The site on this target, a DUF5640 domain-containing protein from Arcticibacterium luteifluviistationis, poses a problem of mixed chemistry. Its strands expose leucines, an isoleucine, a methionine and aromatic rings among charged, mostly acidic side chains. A binder has to cover the greasy surface without stranding those charges away from water.

Target sequence: MGTRSHYFEMDKKTRIYTLLSTSLFILFYFGIKHFQEINFESEIIGVWESKALNQEKFSFNFKDNKVVEIYNGDLLLEMNYSIGDVLIELIENDLVIKTYQYEIDGSVLTLEEKGDKLNFYKKEN

The starting design is an 89-residue minibinder that meets the site with helices 1 and 4: SEEAERLGKAGVQLFRRFWNYVRERGLTSNEDVEAAIELFEEDEDPFIRDLARLAREKFRERAKFNGNALAVLYDVLKDVRREAWRRSQ

Structure prediction before any mutation:
């Protein structure tokens, strides 16, 4: 009842609802993205060892914000990393020094660079 | 053999020493990193000297096409370590 008296309020309410909906979708989008980032970060944590090939074994120990690279039991280096949906970036002095496409399938981590794939297997306790 | 094991370990040692040297001094330019390589060419260990010369040659070539000196160095040091391991077989 009173449709003419609500003409401006209906337009104002429509604009307000649109802004609220857009804001909620934006907040929801960033919330999902944040949850996904936490999930990726938790799945990568641990020690991943390559299959020994010609007595050469590589390992990555992913910790919170740090990754340790190990070669045949010898520590090579420790640096920062970031992990997203499809990429892992190795970071030193705020510069990305290496980028891998990655996939985690259960206890198998696959790292890919320029079409070359390497499989790493999660080390059990 | 004992000599082969020393060569393989020299590759790891060069990687760790050189990377840490560059990182601790905050070297970020290709010129500064290449100059640092030359210091290892004067190392007392002949295996380190040989691997450092190889590293400088690889770094110089790749640095022509990539201004991110740390990224170039990381790849060069991994390749040199791999070559040291290969020679140690």
């Amino acid at each position: 009842m009173g449709t003419r008296s609500h003409y401006f309020e209906m337009d104002k309410k429509t604009r307000i609802y649109t802004l609220l909906s857009t804001s909620l979708f934006i907040l929801f989008y960033f919330g999902i993205k944040h949850f996904q980032e936490i999930n990726f970060e938790s799945e990568i944590i641990g020690v991943w060892e390559s299959k020994a090939l010609n007595q050469e074994k590589f390992s990555f120990n992913f910790k919170d914000n740090k990754v340790v690279e190990i070669y045949n039991g010898d520590l090579l280096l420790e640096m920062n990393y970031s992990i997203g949906d499809v990429l892992i970036e190795l970071i030193e002095n705020d510069l990305v020094i290496k980028t891998y496409q990655y996939e985690i399938d259960g206890s198998v981590l696959t790292l890919e660079e320029k079409g070359d794939k390497l499989n790493f297997y999660k080390k059990e306790n | 053999s004992e000599e082969a094991e020393r060569l393989g370990k020299a590759g790891v040692q060069l990687f760790r020493r050189f990377w840490n040297y560059v990182r601790e001094r905050g070297l970020t330019s290709n010129e500064d990193v290449e100059a640092a390589i030359e210091l290892f060419e004067e190392d007392e260990d002949p295996f380190i000297r040989d691997l450092a010369r190889l590293a400088r040659e690889k770094f110089r070539e790749r640095a022509k096409f990539n201004g991110n000196a740390l990224a170039v160095l990381y790849d060069v040091l991994k390749d040199v370590r791999r070559e040291a391991w290969r020679r140690s077989q």

All structures and binding changes here are computed predictions, not measurements. Each round mutates the working design, the best so far, and is compared with it.

## Round 1: Gln89Leu

The predicted binding call for Gln89Leu is no change. The binder's last residue only grazes the target's Asn54 and Gln55, and leucine finds no lasting contact, so its greasy side chain appears to have nothing to bury against.

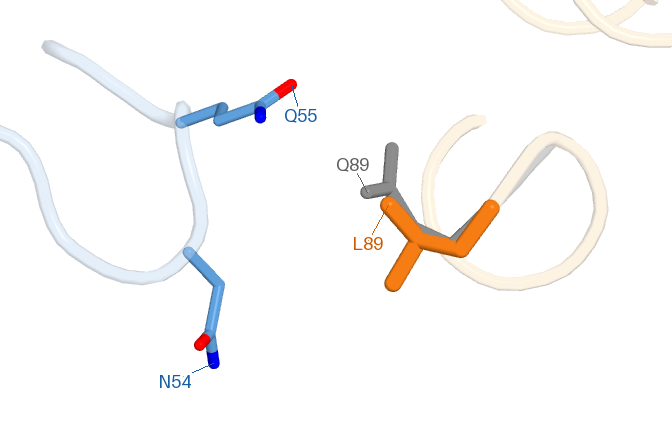
Gln89Leu near the target's Asn54 and Gln55, with the old side chain gray, the new one orange and target residues blue. These views use one predicted model apiece and draw its polar contacts as dashes; the discussion ignores those that don't recur across predictions.

## Round 2: Lys9Arg

With Lys9Arg, the binder is predicted to hold the target about as firmly. The swap keeps a positive charge on helix 1, and neither side chain touches the target consistently. Lys9 stays.

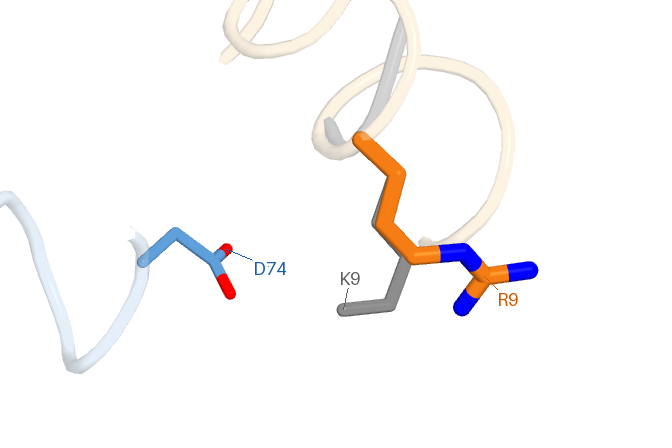
Lys9Arg beside the target's Asp74.

## Round 3: Arg23Glu

Adding Arg23Glu should make binding no different. Arginine on helix 1 packs against the target's Glu92, and glutamate does too, despite bringing like charges together. Water may screen the repulsion. The working design keeps arginine.

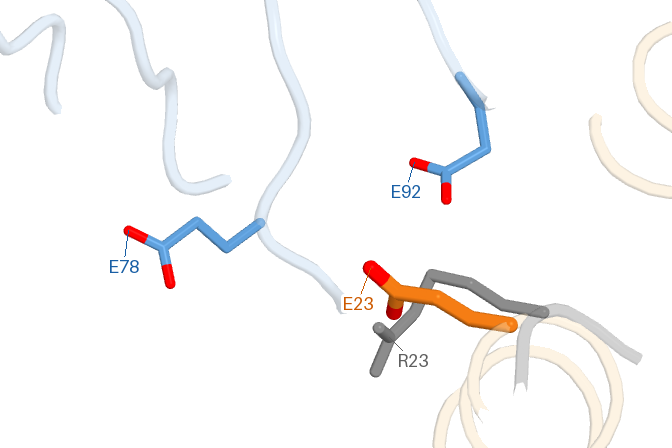
Arg23Glu with the target's Glu78 and Glu92.

## Round 4: Tyr74Arg

The computed call for Tyr74Arg is a large loss. From helix 4, the binder's Tyr74 lies against the target's Leu77, Met79, Ile97 and Lys98 and hydrogen bonds to Glu69. The arginine variant cannot be placed reliably, so its contacts are unknown, but a charge plausibly suits this greasy patch poorly.

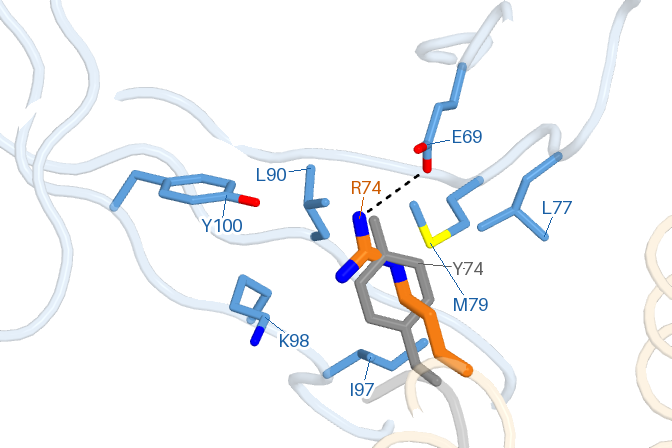
Tyr74Arg among target residues including Glu69, Leu77, Met79 and Ile97.

## Round 5: Tyr74Asn

With Tyr74Asn, the modelled hold on the target is far weaker, and again the docking is uncertain. Asparagine can form hydrogen bonds, but is probably too short and polar to replace the ring's packing while reaching the target's Glu69.

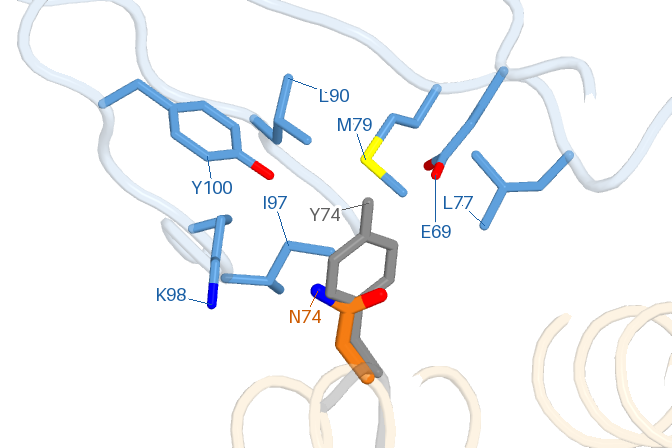
Tyr74Asn laid onto the earlier design's pose, near the target's Glu69, Leu77 and Ile97.

## Round 6: Arg23Asn

Arg23Asn is expected to leave binding much as it is. Asparagine keeps arginine's packing on the target's Glu92 and adds a hydrogen bond to Asn93. Meanwhile, the binder's Leu70 shifts from Glu92 to Leu95, and its Val12 leaves Leu76. These changes may cancel, and the mutation is not kept.

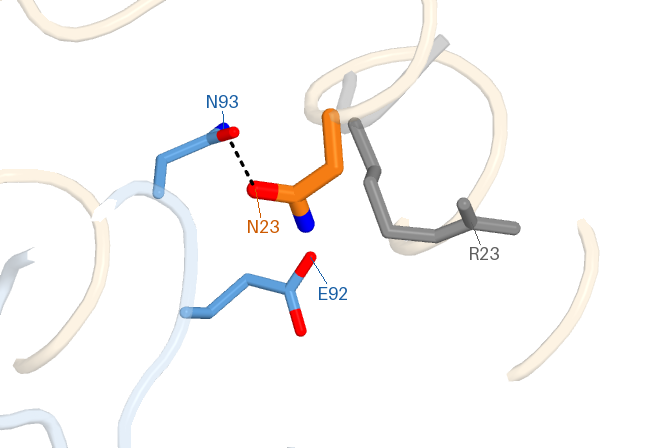
Arg23Asn with the target's Glu92 and Asn93.

## Round 7: Tyr74Met

The prediction for Tyr74Met is a loss. Methionine still packs on the target's Leu77 and Met79, but gives up Ile97, Lys98 and the hydrogen bond to Glu69. New polar links from the binder's Lys78 to Tyr100 and Arg81 to Glu69 evidently fail to compensate. Hydrophobicity alone seems insufficient here.

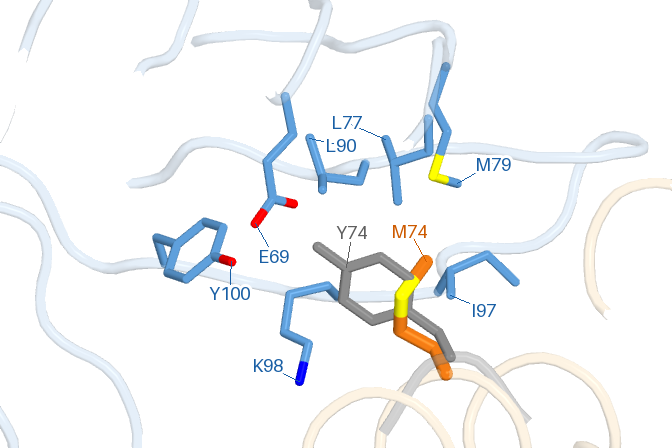
Tyr74Met with the target's Glu69, Leu77, Met79, Ile97 and Lys98.

## Round 8: Trp19Tyr

With Trp19Tyr, the binder is predicted to hold the target more firmly, and this becomes the working design. The smaller ring on helix 1 retains tryptophan's packing on the target's Leu77, Met79, Glu92 and Ile97 and adds a hydrogen bond to Glu92. The binder's Arg23 now forms a salt bridge with Glu92, and its Tyr74 reaches Leu90. The gain could come from the new bond or from a fit that lets the neighbors settle.

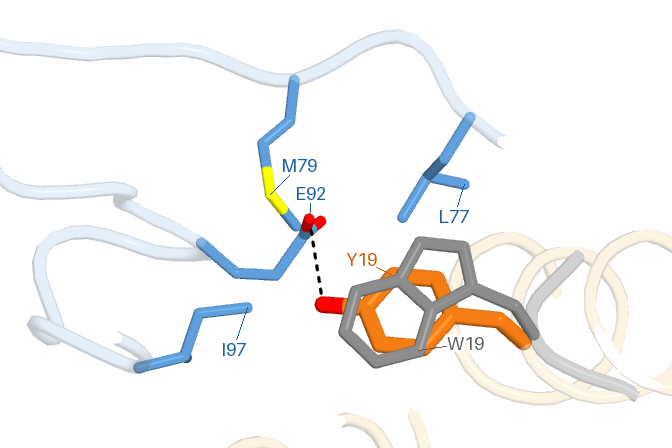
Trp19Tyr with the target's Leu77, Met79, Glu92 and Ile97.

## Round 9: Arg16Tyr

Adding Arg16Tyr should weaken binding. Arginine on helix 1 hydrogen bonds to the backbone of the target's Leu75 and packs on Leu75 and Leu76. Tyrosine keeps only the Leu75 packing, and the binder's Val12 loses Asp74 and Leu76. The ring may sit awkwardly here, despite a new salt bridge from the binder's Lys9 to Asp74.

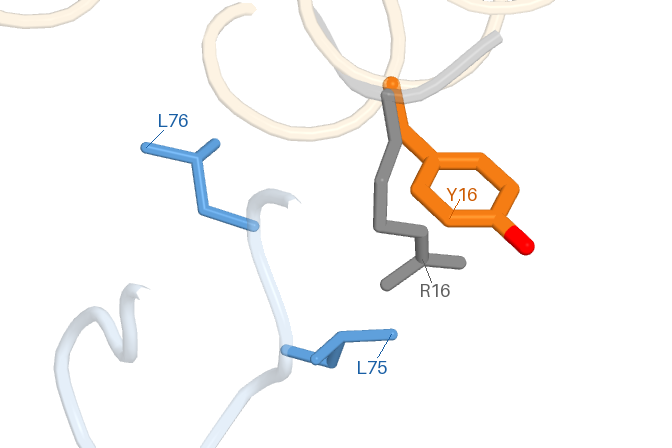
Arg16Tyr with the target's Leu75 and Leu76.

## Round 10: Arg16Gly

The computed call for Arg16Gly is a large loss. Glycine hardly reaches the target's Leu76 and loses Leu75, while the binder's Tyr19 comes away from Glu92. Glycine's flexibility tends to destabilize helices, which might explain effects reaching a turn away.

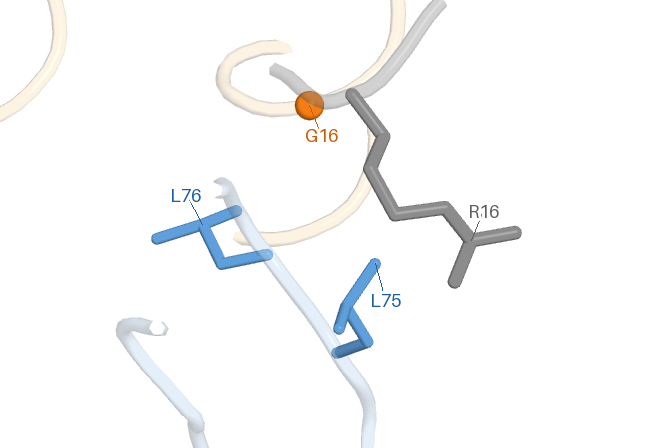
Arg16Gly with the target's Leu75 and Leu76.

## Round 11: Tyr74Met

With Tyr74Met, now alongside Tyr19, the predicted hold is far weaker. Methionine packs on the target's Leu77, Met79, Ile97 and Lys98 this time, but lacks tyrosine's contacts with Leu90 and Glu69. Both methionine variants lose the Glu69 hydrogen bond, suggesting that the hydroxyl, the flat ring or both matter.

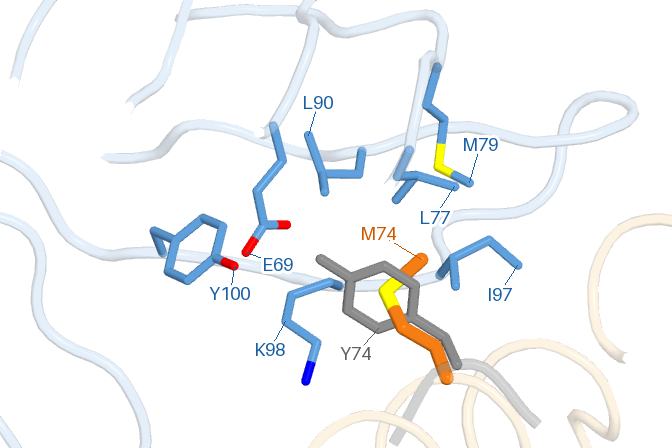
Tyr74Met with the target's Glu69, Leu77, Met79, Leu90, Ile97 and Lys98.

## Round 12: Phe18Leu

Phe18Leu is expected to make no real difference to binding. Neither side chain at this helix 1 position engages the target, although the binder's Arg16 stops packing on Leu75. Phe18 is retained.

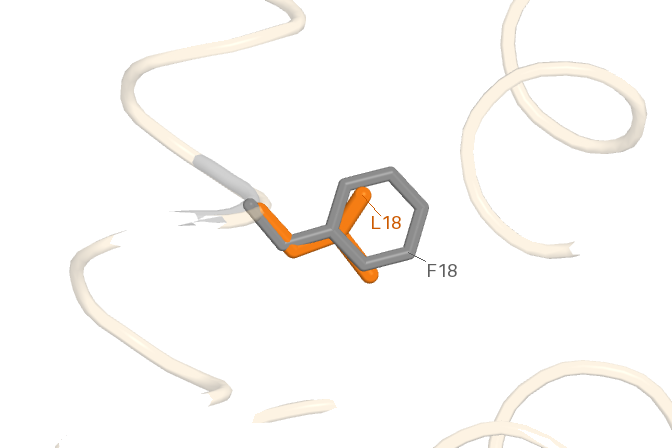
Phe18Leu, with no target residue close enough to be drawn.

## Round 13: Arg81Leu

The predicted call for Arg81Leu is a gain, and it joins Trp19Tyr in the working design. Arginine on helix 4 packs on the target's Phe58, Tyr71 and Leu76, with a salt bridge to Glu56 and a hydrogen bond to Tyr71. Leucine keeps just the packing on Tyr71 and Leu76. The binder's Lys78 and Arg82 take over Phe58, and its Lys9 pairs with Asp74. A compact nonpolar side chain probably covers this patch without the cost of stripping water from a charge.

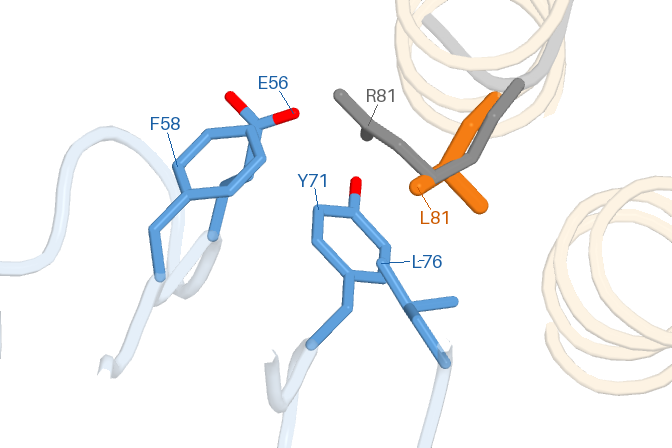
Arg81Leu with the target's Glu56, Phe58, Tyr71 and Leu76.

## Round 14: Tyr19Phe

With Tyr19Phe, the modelled hold is about as firm. Phenylalanine preserves packing on the target's Leu77 and Glu92 but cannot hydrogen bond to Glu92. That bond therefore looks dispensable, and the earlier gain over tryptophan may owe more to ring size. Tyr19 stays.

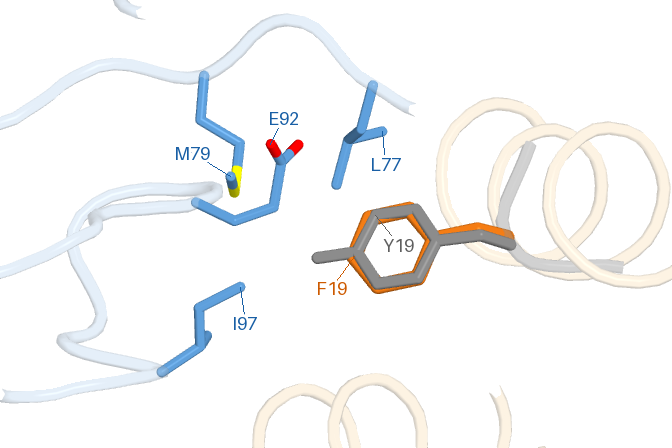
Tyr19Phe with the target's Leu77, Met79, Glu92 and Ile97.

## Round 15: Arg16Pro

Adding Arg16Pro should leave binding essentially unchanged. Proline loses the hydrogen bond and packing with the target's Leu75 and only brushes Leu76, while the binder's Trp85 picks up Asn72. The contacts do not explain this tolerance, particularly as proline usually disrupts helices. The working design has changed since the tyrosine and glycine rounds, but lost arginine contacts may not be the whole reason for those results. Arg16 remains.

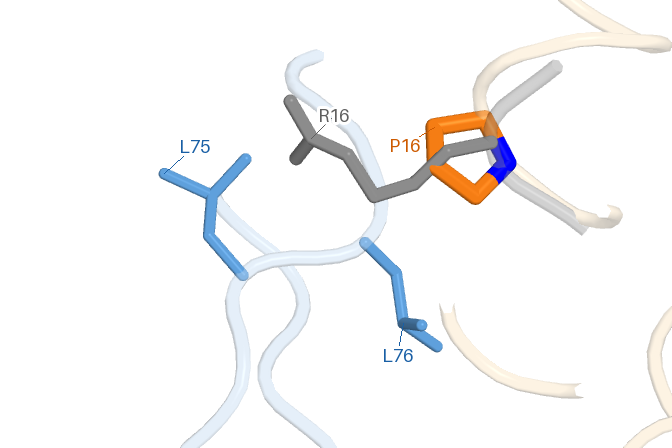
Arg16Pro with the target's Leu75 and Leu76.

## Round 16: Arg23Tyr

The computed call for Arg23Tyr is a loss. By now, arginine forms a salt bridge with the target's Glu92 and a hydrogen bond to the backbone of Glu78. Tyrosine replaces these with packing on Glu92 and Asn93, and the binder's Tyr19 loses its bond to Glu92. Since glutamate and asparagine were tolerated earlier, the trouble may be the ring's bulk, or polar links that arginine has acquired since.

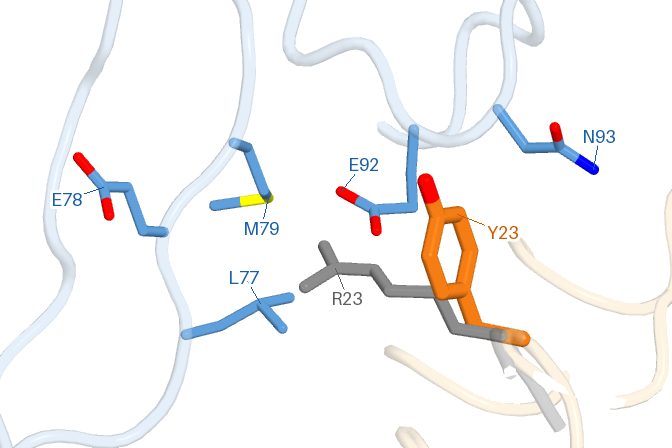
Arg23Tyr with the target's Glu78, Glu92 and Asn93.

## Round 17: Leu81Tyr

With Leu81Tyr, the binder is predicted to hold the target less firmly. Tyrosine keeps leucine's packing on the target's Tyr71 and Leu76 and adds hydrogen bonds to Asp74 and the Tyr71 backbone. However, the binder's Lys9 loses its salt bridge to Asp74, and its Arg16 stops packing on Leu75. As with arginine, a larger, more polar side chain seems to fit less well despite its extra bonds.

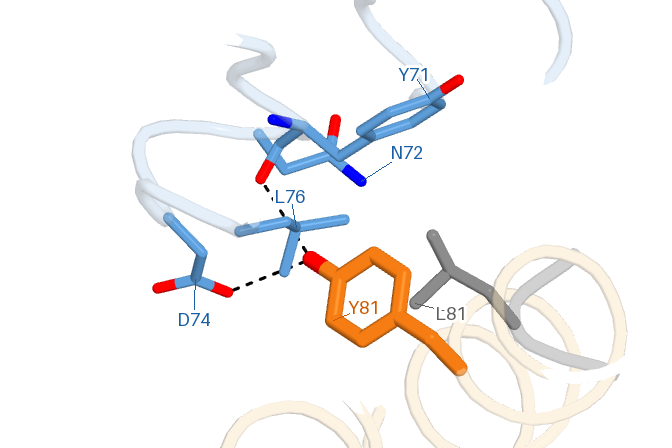
Leu81Tyr with the target's Tyr71, Asn72, Asp74 and Leu76.

## What the target wants

The best design carries Trp19Tyr + Arg81Leu. Its interface is confidently modelled, and its predicted binding is far stronger than at the start.

Final sequence: SEEAERLGKAGVQLFRRFYNYVRERGLTSNEDVEAAIELFEEDEDPFIRDLARLAREKFRERAKFNGNALAVLYDVLKDVLREAWRRSQ

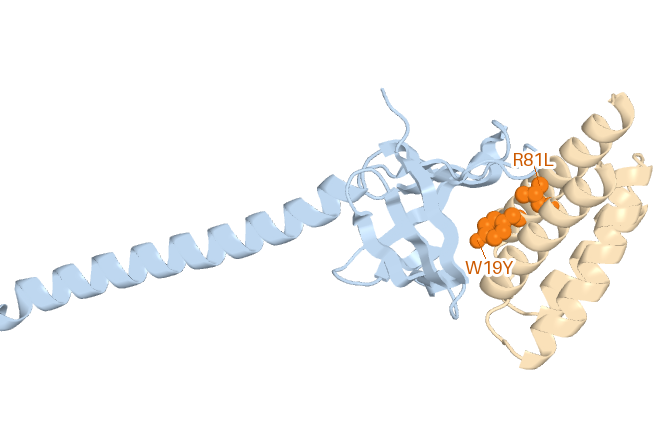
The final complex, with the target pale blue, the binder pale orange and the side chains changed by Trp19Tyr + Arg81Leu as orange spheres.

The predictions favor well-fitted rings and nonpolar side chains over the target's greasy strands. Binder position 74 prefers tyrosine, which packs on Leu77, Ile97 and Lys98 while bonding to Glu69. Position 19 favors a single aromatic ring, tyrosine or phenylalanine, against Leu77 and Glu92. Position 81 favors leucine against Tyr71 and Leu76.

Around these, arginine suits binder position 16, by the Leu75 backbone, and position 23, by Glu92, though neither appears irreplaceable. The binder's Val12, Phe15, Ala71 and Trp85 add packing, and its Asp75, Lys78 and Arg82 pair with the target's Lys98, Glu69 and Glu56, but none of these is tested by mutation.

The predictions argue against arginine, asparagine or methionine at binder position 74, glycine or tyrosine at 16, tyrosine at 23, and long, polar side chains at 81. The swaps at 9, 18 and 89 offer no computed benefit. Throughout, fit appears to be a better guide than added hydrogen bonds.